# Mutating a nanobody against a peptidase M16 C-terminal domain-containing protein

The target was a peptidase M16 C-terminal domain-containing protein from Synechococcales.

Target sequence: MLAGQIPRGVSELLLAGVGDLGWTAQAPQRLAGPGGIGSSCLATSPDETEQLVLMLGTTTTPLGADQALALRLLHCHLGIGMSSRLFVALREEHGLAYDVGVHHPARLGDAPFVMHLSSSADRAADATRELLNEWQRLLQEPISPAELELALAKFRSQEALGRQTSSQLADRQALVLGHGLPMDFADRSLEAAAALSPEDLHRAACTLLTQPCLSLCGPSTALRAAEREWGRHALNNP

Starting nanobody, numbered sequentially along the chain: DVQLQESGGGLVQAGGSLRLSCAASGSVSSFAAMGWWRQAPGKEREFVARIASNGRTILADSVKGRFTISIDSAENTLALQMNRLKPEDTAVYYCFATGLLEYWGQGTQVTVSS

Predicted starting complex, target first:
């Protein structure tokens, strides 16, 4: 469990995302910067371990089903399975990650979208830079049509697995009915997701994922190294 | 149990055209999407085109402007019209369909000679 002052600039929904990952660390609250605009969104929490934990994310408020499905497909592309972008880039190619993924829970309304990574503390600068670069890539260019097809396949597979038990099916049906959604909502979601293009996903990212906050937990030397990378990165200097 | 069967492959000279068809044992309109992947010798399978149930299409950059994907509801088939073919289009072309599960055909050979 981490102790200490909560740094400024992280939304309450990102705090909920930290809790969902099984962490009890306190993430900072978002605060207005001097002059009211363009404030830094960085939080640090000291912890005298040999690891740095990084969370890069934001709250999202999707407008309509297409934006929500676009985020779910980006989640699949970035963080689902060993073929995912983050696993390949950060763990397989760079050897930077013990744990890597995306937290984006399926819920109505506001939901977090958080890239998370744990790395050796002595790799803090590299891990931070590469994580920031992967977020920036989402804003700079669409994923390829082939990447979209793989993301869609992962999305369908997850929907199918969520229906395999009587308990899972009943829980899903209760959620659907409790929110006033039609009984075929999951099937309509699959159809709608299949109609999305790489450009639809890119537009959603550029609308919903533009100003992420960075939360760091680890030893002071790793925190300072990661802070330097954040301070000079284009995501912090748009 | 969905079965997909491709047809229309063959040998064609560069610059020529071919039309691939994919017959489905179920209604083509019951899938969220249908499409085509291809695999050249010694290469990984690559995406070619998809059409969603609402008519939206997505094509790989390498085939945009040359290939057209469509559904013929009357014949219950998926089609891929391939124009201005190049030797690099040589591959086995696989039909796929998606819903709760993914279904694949056995493939049809397309060979483009220079």
């Amino acid at each position: 469990m981490l102790a200490g002052q909560i740094p400024r600039g992280v939304s309450e929904l990102l705090l909920a995302g930290v809790g969902d990952l099984g962490w009890t660390a306190q993430a900072p609250q978002r605060l207005a910067g001097p002059g009211g605009i363009g404030s830094s969104c960085l939080a640090t929490s000291p912890d005298e371990t040999e690891q740095l934990v990084l969370m890069l994310g934001t709250t999202t408020t999707p407008l309509g089903a297409d934006q929500a499905l676009a985020l779910r497909l980006l989640h699949c592309h970035l963080g689902i399975g060993m073929s995912s972008r983050l696993f390949v880039a950060l763990r397989e190619e760079h050897g930077l990650a013990y744990d890597v993924g995306v937290h984006h829970p399926a819920r109505l309304g506001d939901a977090p979208f958080v890239m998370h990574l744990s790395s050796s503390a002595d790799r803090a600068a590299d891990a931070t830079r590469e994580l920031l670069n992967e977020w920036q890539r989402l804003l700079q260019e669409p994923i390829s049509p082939a990447e979209l097809e793989l993301a869609l396949a992962k999305f369908r597979s997850q929907e199918a697995l969520g229906r395999q038990t009587s308990s899972q099916l009943a829980d899903r049906q209760a959620l659907v009915l409790g929110h006033g959604l039609p009984m075929d909502f999951a099937d309509r979601s699959l159809e709608a997701a299949a109609a999305l293009s790489p450009e639809d996903l890119h537009r959603a990212a550029c609308t919903l994922l533009t100003q992420p906050c960075l939360s760091l937990c680890g030893p002071s030397t790793a925190l300072r190294a990661a802070e330097r990378e954040w301070g000079r990165h284009a995501l912090n200097n748009p | 149990d969905v079965q997909l069967q491709e047809s229309g492959g063959g040998l064609v000279q560069a610059g020529g055209s071919l039309r691939l068809s994919c017959a489905a044992s179920g209604s083509v309109s019951s899938f969220a999407a249908m499409g085509w992947w291809r695999q050249a010798p010694g290469k990984e399978r690559e995406f070619v085109a998809r059409i969603a149930s609402n008519g939206r299409t997505i094509l790989a950059d390498s085939v945009k402007g040359r290939f057209t994907i469509s559904i013929d509801s009357a014949e219950n088939t998926l089609a891929l019209q391939m124009n201005r073919l190049k030797p690099e289009d040589t591959a086995v072309y696989y039909c796929f369909a998606t819903g709760l599960l993914e279904y694949w055909g056995q493939g049809t050979q397309v060979t483009v000679s220079s």

All structures and all effects of mutations described here were predicted by computation, and none was measured.

## CDR3 Gly99 and the residues facing target Ala194

The first step, G99Q in CDR3, gave a far poorer predicted binder than the starting design. Gly99 had only grazed target Arg156 and Leu190, and the glutamine variant could not be placed reliably on the target. A long side chain may have been hard to accommodate or may have changed the loop's shape. The starting design remained the parent.

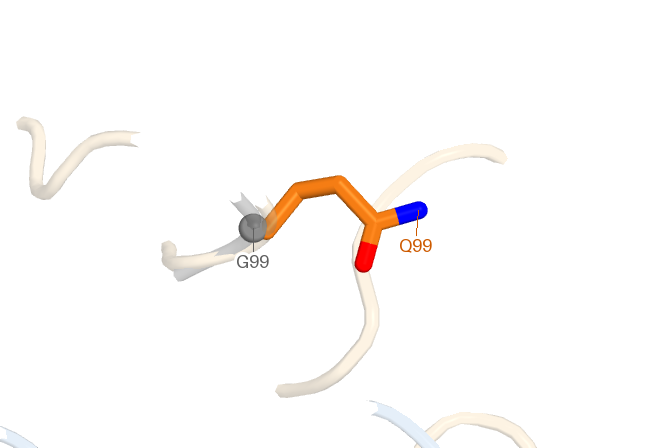
G99Q laid onto the parent's pose, with the old residue in gray and the new in orange; target residues, blue in these close-ups, are too distant to be drawn here. Each close-up shows one of several predicted models, with close polar atoms joined by dashes; the description keeps to bonds found in a majority of the models.

A33G+R50L, in CDR1 and CDR2, was predicted to destabilize the complex severely and was dropped. Ala33 had just brushed target Ala194. Arg50 had done much more, lying against target Glu149 and Ala194, forming a salt bridge with Glu149 and hydrogen bonding to the backbone of Ala194 and Leu196. A leucine side chain can make none of those polar bonds, which could explain why no dependable pose emerged, although the glycine may also have contributed.

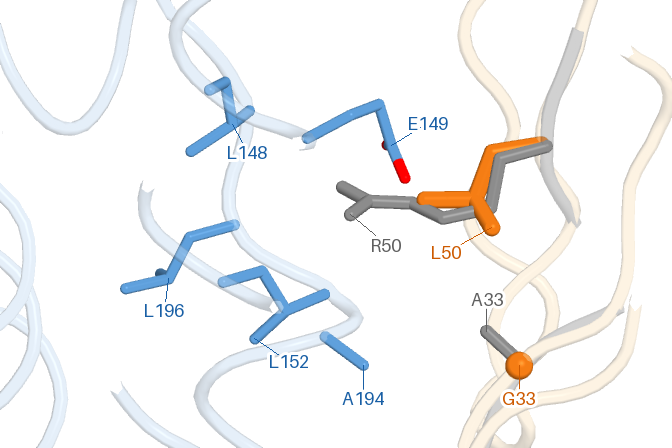
A33G+R50L laid onto the parent's pose, with target Leu148, Glu149, Leu152, Ala194 and Leu196.

A33Q alone was computed to be strongly unfavorable, and the parent was kept. The alanine's light touch on target Ala194 gave way to a complex of uncertain geometry. Glutamine probably needed more room than this position offered, as a faint contact need not mean that there is space to fill.

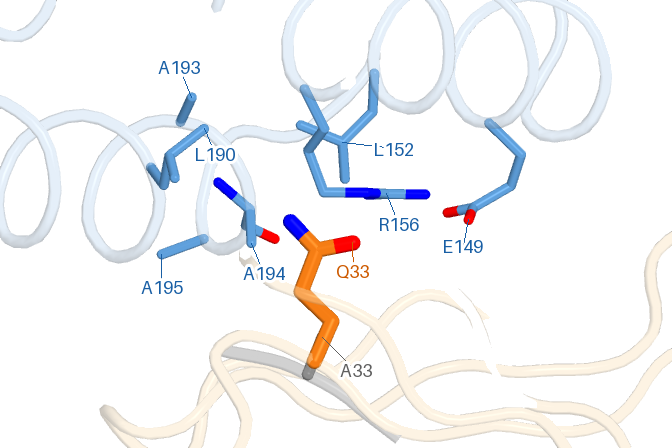
A33Q laid onto the parent's pose, among target residues including Glu149, Leu152, Leu190 and Ala194.

With R50Y+L100Y, predicted binding was greatly reduced, and neither mutation was retained. Tyrosine lacks the charge with which Arg50 had paired with target Glu149, and its ring is a poor substitute for a flexible donor of several hydrogen bonds. In CDR3, Leu100 had only skimmed target Ala160, Arg163 and Leu190. Losing the arginine was the likelier cause, but the variant had no trustworthy pose and the two effects could not be separated.

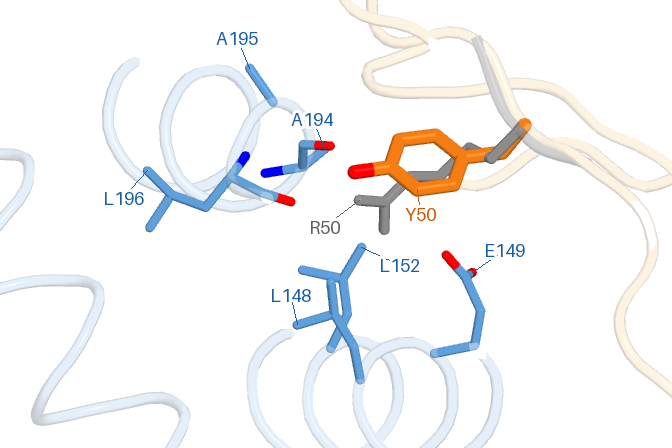
R50Y from the double mutant, laid onto the parent's pose near target Glu149, Leu152, Ala194 and Leu196.

G99L was expected to reduce affinity sharply and was discarded. Where glycine had sat lightly beside target Arg156 and Leu190, leucine left the binding mode unresolved. Since a hydrophobic residue fared as badly as glutamine, polarity alone was unlikely to be the problem.

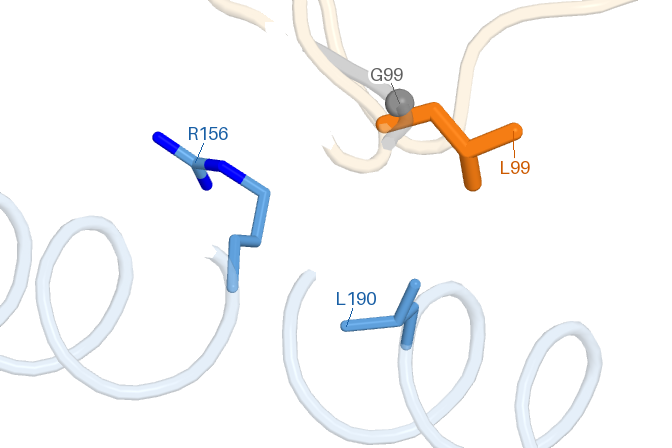
G99L laid onto the parent's pose, with target Arg156 and Leu190.

## CDR2 opposite target Glu191, and CDR3 beside Arg156

S53E, in CDR2, produced a far better predicted binder and became the new parent. Ser53 had hydrogen bonded to target Glu191, whereas the glutamate put a negative charge near that same carboxylate, which would ordinarily be repulsive. Elsewhere, framework Asp61 came to rest against target Pro145. Binder Phe47 lost its contact with target Ala146, and binder Arg50 lost its packing against target Ala194 and its hydrogen bond to the Leu196 backbone. These shifts suggested a small reseating of the nanobody, but the contacts did not explain the gain.

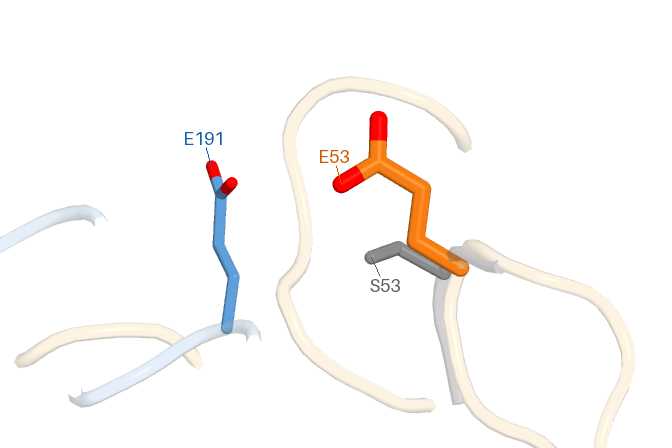
S53E beside target Glu191.

On that parent, G99T was computed to be favorable and was carried forward. Threonine kept a glancing contact with target Arg156 and lost the one with Leu190, so added packing was not the reason. Its short, beta-branched side chain may have restrained the loop while fitting where glutamine and leucine could not. Those two had been tried before S53E, however, so the background may also have mattered.

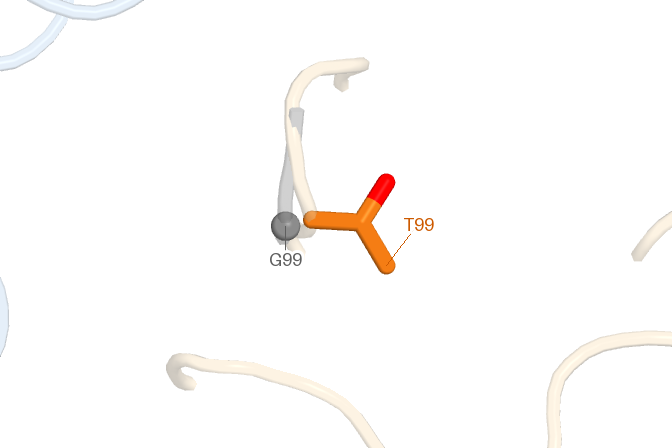
G99T in CDR3, with no target residue near enough to be drawn.

## The flanks at target Ser197 and Arg156

N54E+I58W, both in CDR2, was predicted to destabilize the complex markedly and was set aside. Asn54 had made only marginal contact with target Ala195, while Ile58 had nestled against target Ser197 and Pro198. No reliable arrangement was found for the variant. The indole may have been too bulky for that spot, or the added acid unwelcome near a surface carrying target Glu191 and Asp200.

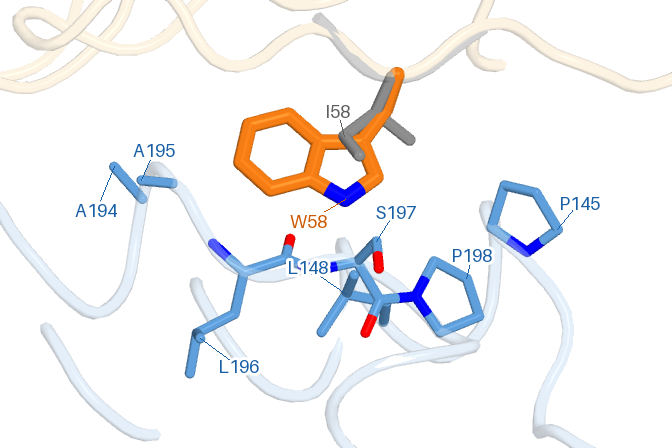
I58W from the double mutant, laid onto the parent's pose near target Pro145, Leu196, Ser197 and Pro198.

The CDR3 mutation E102Q made a much poorer predicted binder, so the glutamate stayed. Glu102 had lain against target Arg156 and formed a salt bridge with it. Glutamine still hydrogen bonded to the arginine, and binder Ala52 gained a contact with target Ala194, but these did not compensate. Because the two side chains are almost the same size, this step pointed fairly directly to the value of the negative charge.

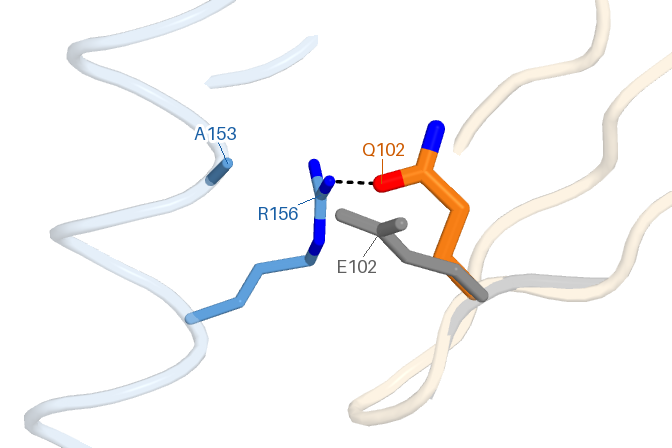
E102Q with target Ala153 and Arg156.

Predicted binding was also greatly reduced by N54D+R56G, leaving the parent as it was. Binder Arg56 had rested on target Ala195, hydrogen bonded to its backbone and formed a salt bridge with Asp200. Glycine removed that whole side chain, a plausible reason why the variant had no well-defined pose. Yet the mutation of Asn54, at the fringe of target Ala195, again introduced an acid and could have shared the blame.

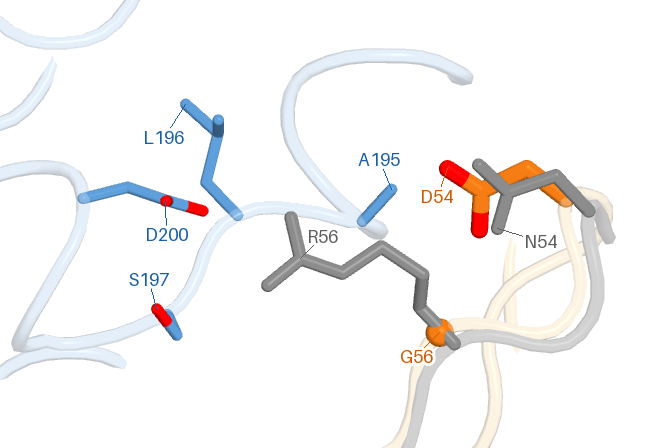
N54D+R56G laid onto the parent's pose, with target Ala195, Leu196, Ser197 and Asp200.

## Around target Leu190 and Glu191

E53K+L100R was expected to enhance affinity, and this design became the parent. Lys53 lay against target Glu191 and formed a salt bridge, replacing a pair of like charges with complementary ones. Leu100 had by then been packing against target Glu159, Ala160, Arg163 and Leu190. Arginine kept only the Leu190 packing and brought its positive charge near Arg163, while binder Arg50 gained a contact with target Leu152. Lysine offered the more obvious chemical benefit, but neither mutation was tested alone.

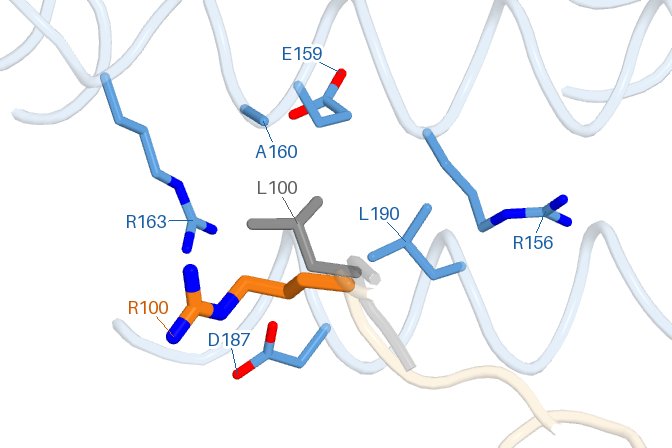
L100R from the double mutant, with target Arg156, Glu159, Ala160, Arg163, Asp187 and Leu190.

L59D+R100A was computed to be highly unfavorable and was not kept. The nanobody adopted a different pose, in which Ala100 met target Ala153 and Lys154 instead of Leu190. In CDR2, Leu59 had lightly touched target Pro145, and the aspartate found no consistent partner. Either the shorter side chain at 100 or the new charge at 59 could have prompted the move.

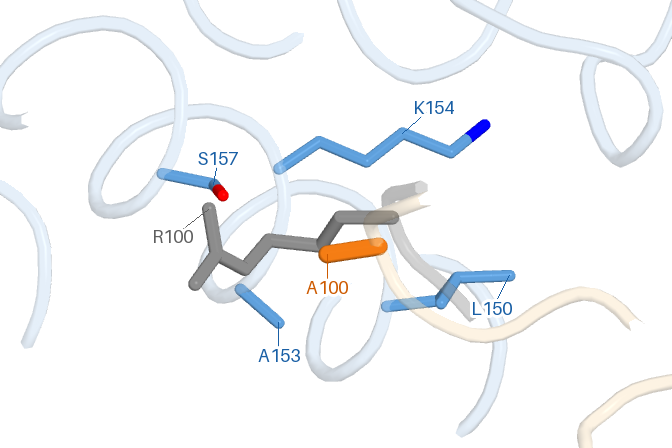
R100A with the parent laid onto the new pose, showing target Leu150, Ala153, Lys154 and Ser157.

## The CDR2 edge near target Pro145

I58V left predicted binding essentially unchanged, and the parent stood. Valine preserved the contacts with target Ser197 and Pro198 and added one with Pro145, while binder Arg50 regained its hydrogen bond to the target's Leu196 backbone. The extra contacts brought no clear benefit, and either beta-branched aliphatic residue seemed to suit this patch.

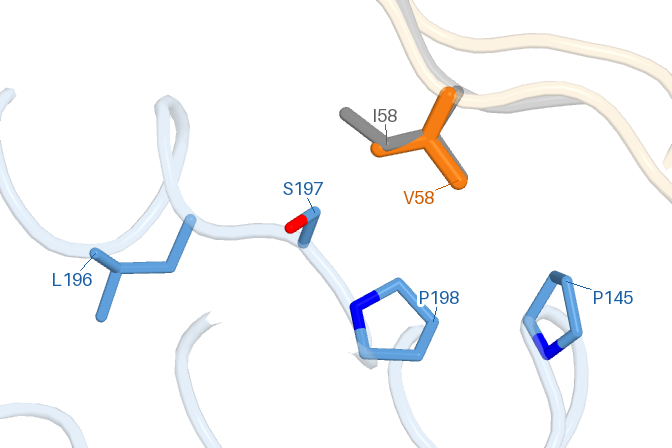
I58V with target Pro145, Leu196, Ser197 and Pro198.

L59I was computed to be about neutral and was not adopted. Both isomers only just reached target Pro145, consistent with a peripheral position where the branching of the side chain mattered little.

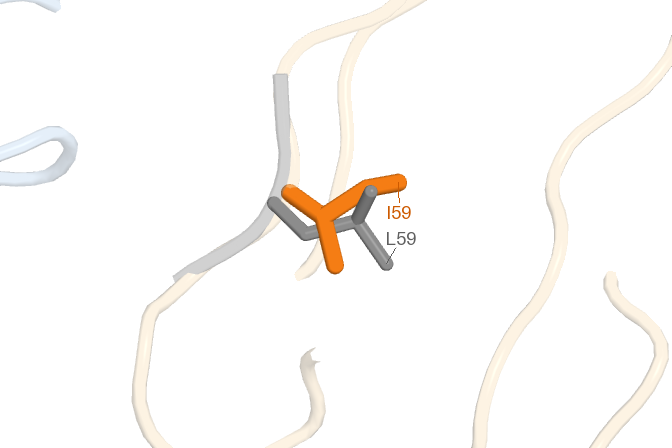
L59I, with no target residue within drawing distance.

## The interface as a whole

The best design carried S53K+G99T+L100R relative to the start, with position 53 having passed through glutamate. It was a far better predicted binder than the starting nanobody, and its interface was modelled with confidence.

Final sequence: DVQLQESGGGLVQAGGSLRLSCAASGSVSSFAAMGWWRQAPGKEREFVARIAKNGRTILADSVKGRFTISIDSAENTLALQMNRLKPEDTAVYYCFATTRLEYWGQGTQVTVSS

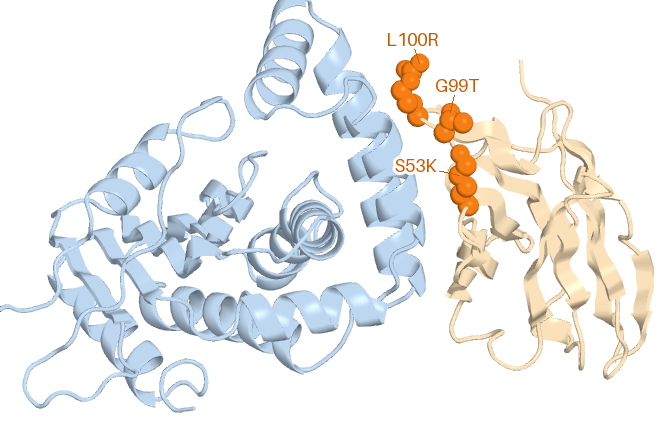
The whole final complex, with the target in pale blue, the nanobody in pale orange and the side chains of S53K+G99T+L100R as orange spheres.

On this largely helical site, the predictions favored a binder with complementary charges: Arg50 for target Glu149, Arg56 for target Asp200 and Glu102 for target Arg156. The two binder arginines also hydrogen bonded to the target backbone at Ala194 and Ala195. The evidence was cleanest for Glu102, since the arginines were only replaced in double mutants. Lys53 paired with target Glu191 in the best design, although glutamate had also outperformed serine there, so charge alone did not account for that position.

Around these pairs, framework Trp37, Phe47 and Asp61 covered the target's Pro145 and Glu149 patch, while binder Ala32 and Ala52 met target Glu191 and Ala195; none of these was varied. The predictions favored alanine over glutamine at binder position 33, a compact threonine at 99, isoleucine or valine at 58, and leucine or isoleucine at 59. Leucine and arginine at 100 both reached target Leu190. The predictions argued against glutamine or leucine at 99 and against neutralizing Glu102. With less certainty, because the mutations came in pairs, they also disfavored removing Arg50 or Arg56, glycine at 33, acids at 54 or 59, tryptophan at 58, and alanine or tyrosine at 100.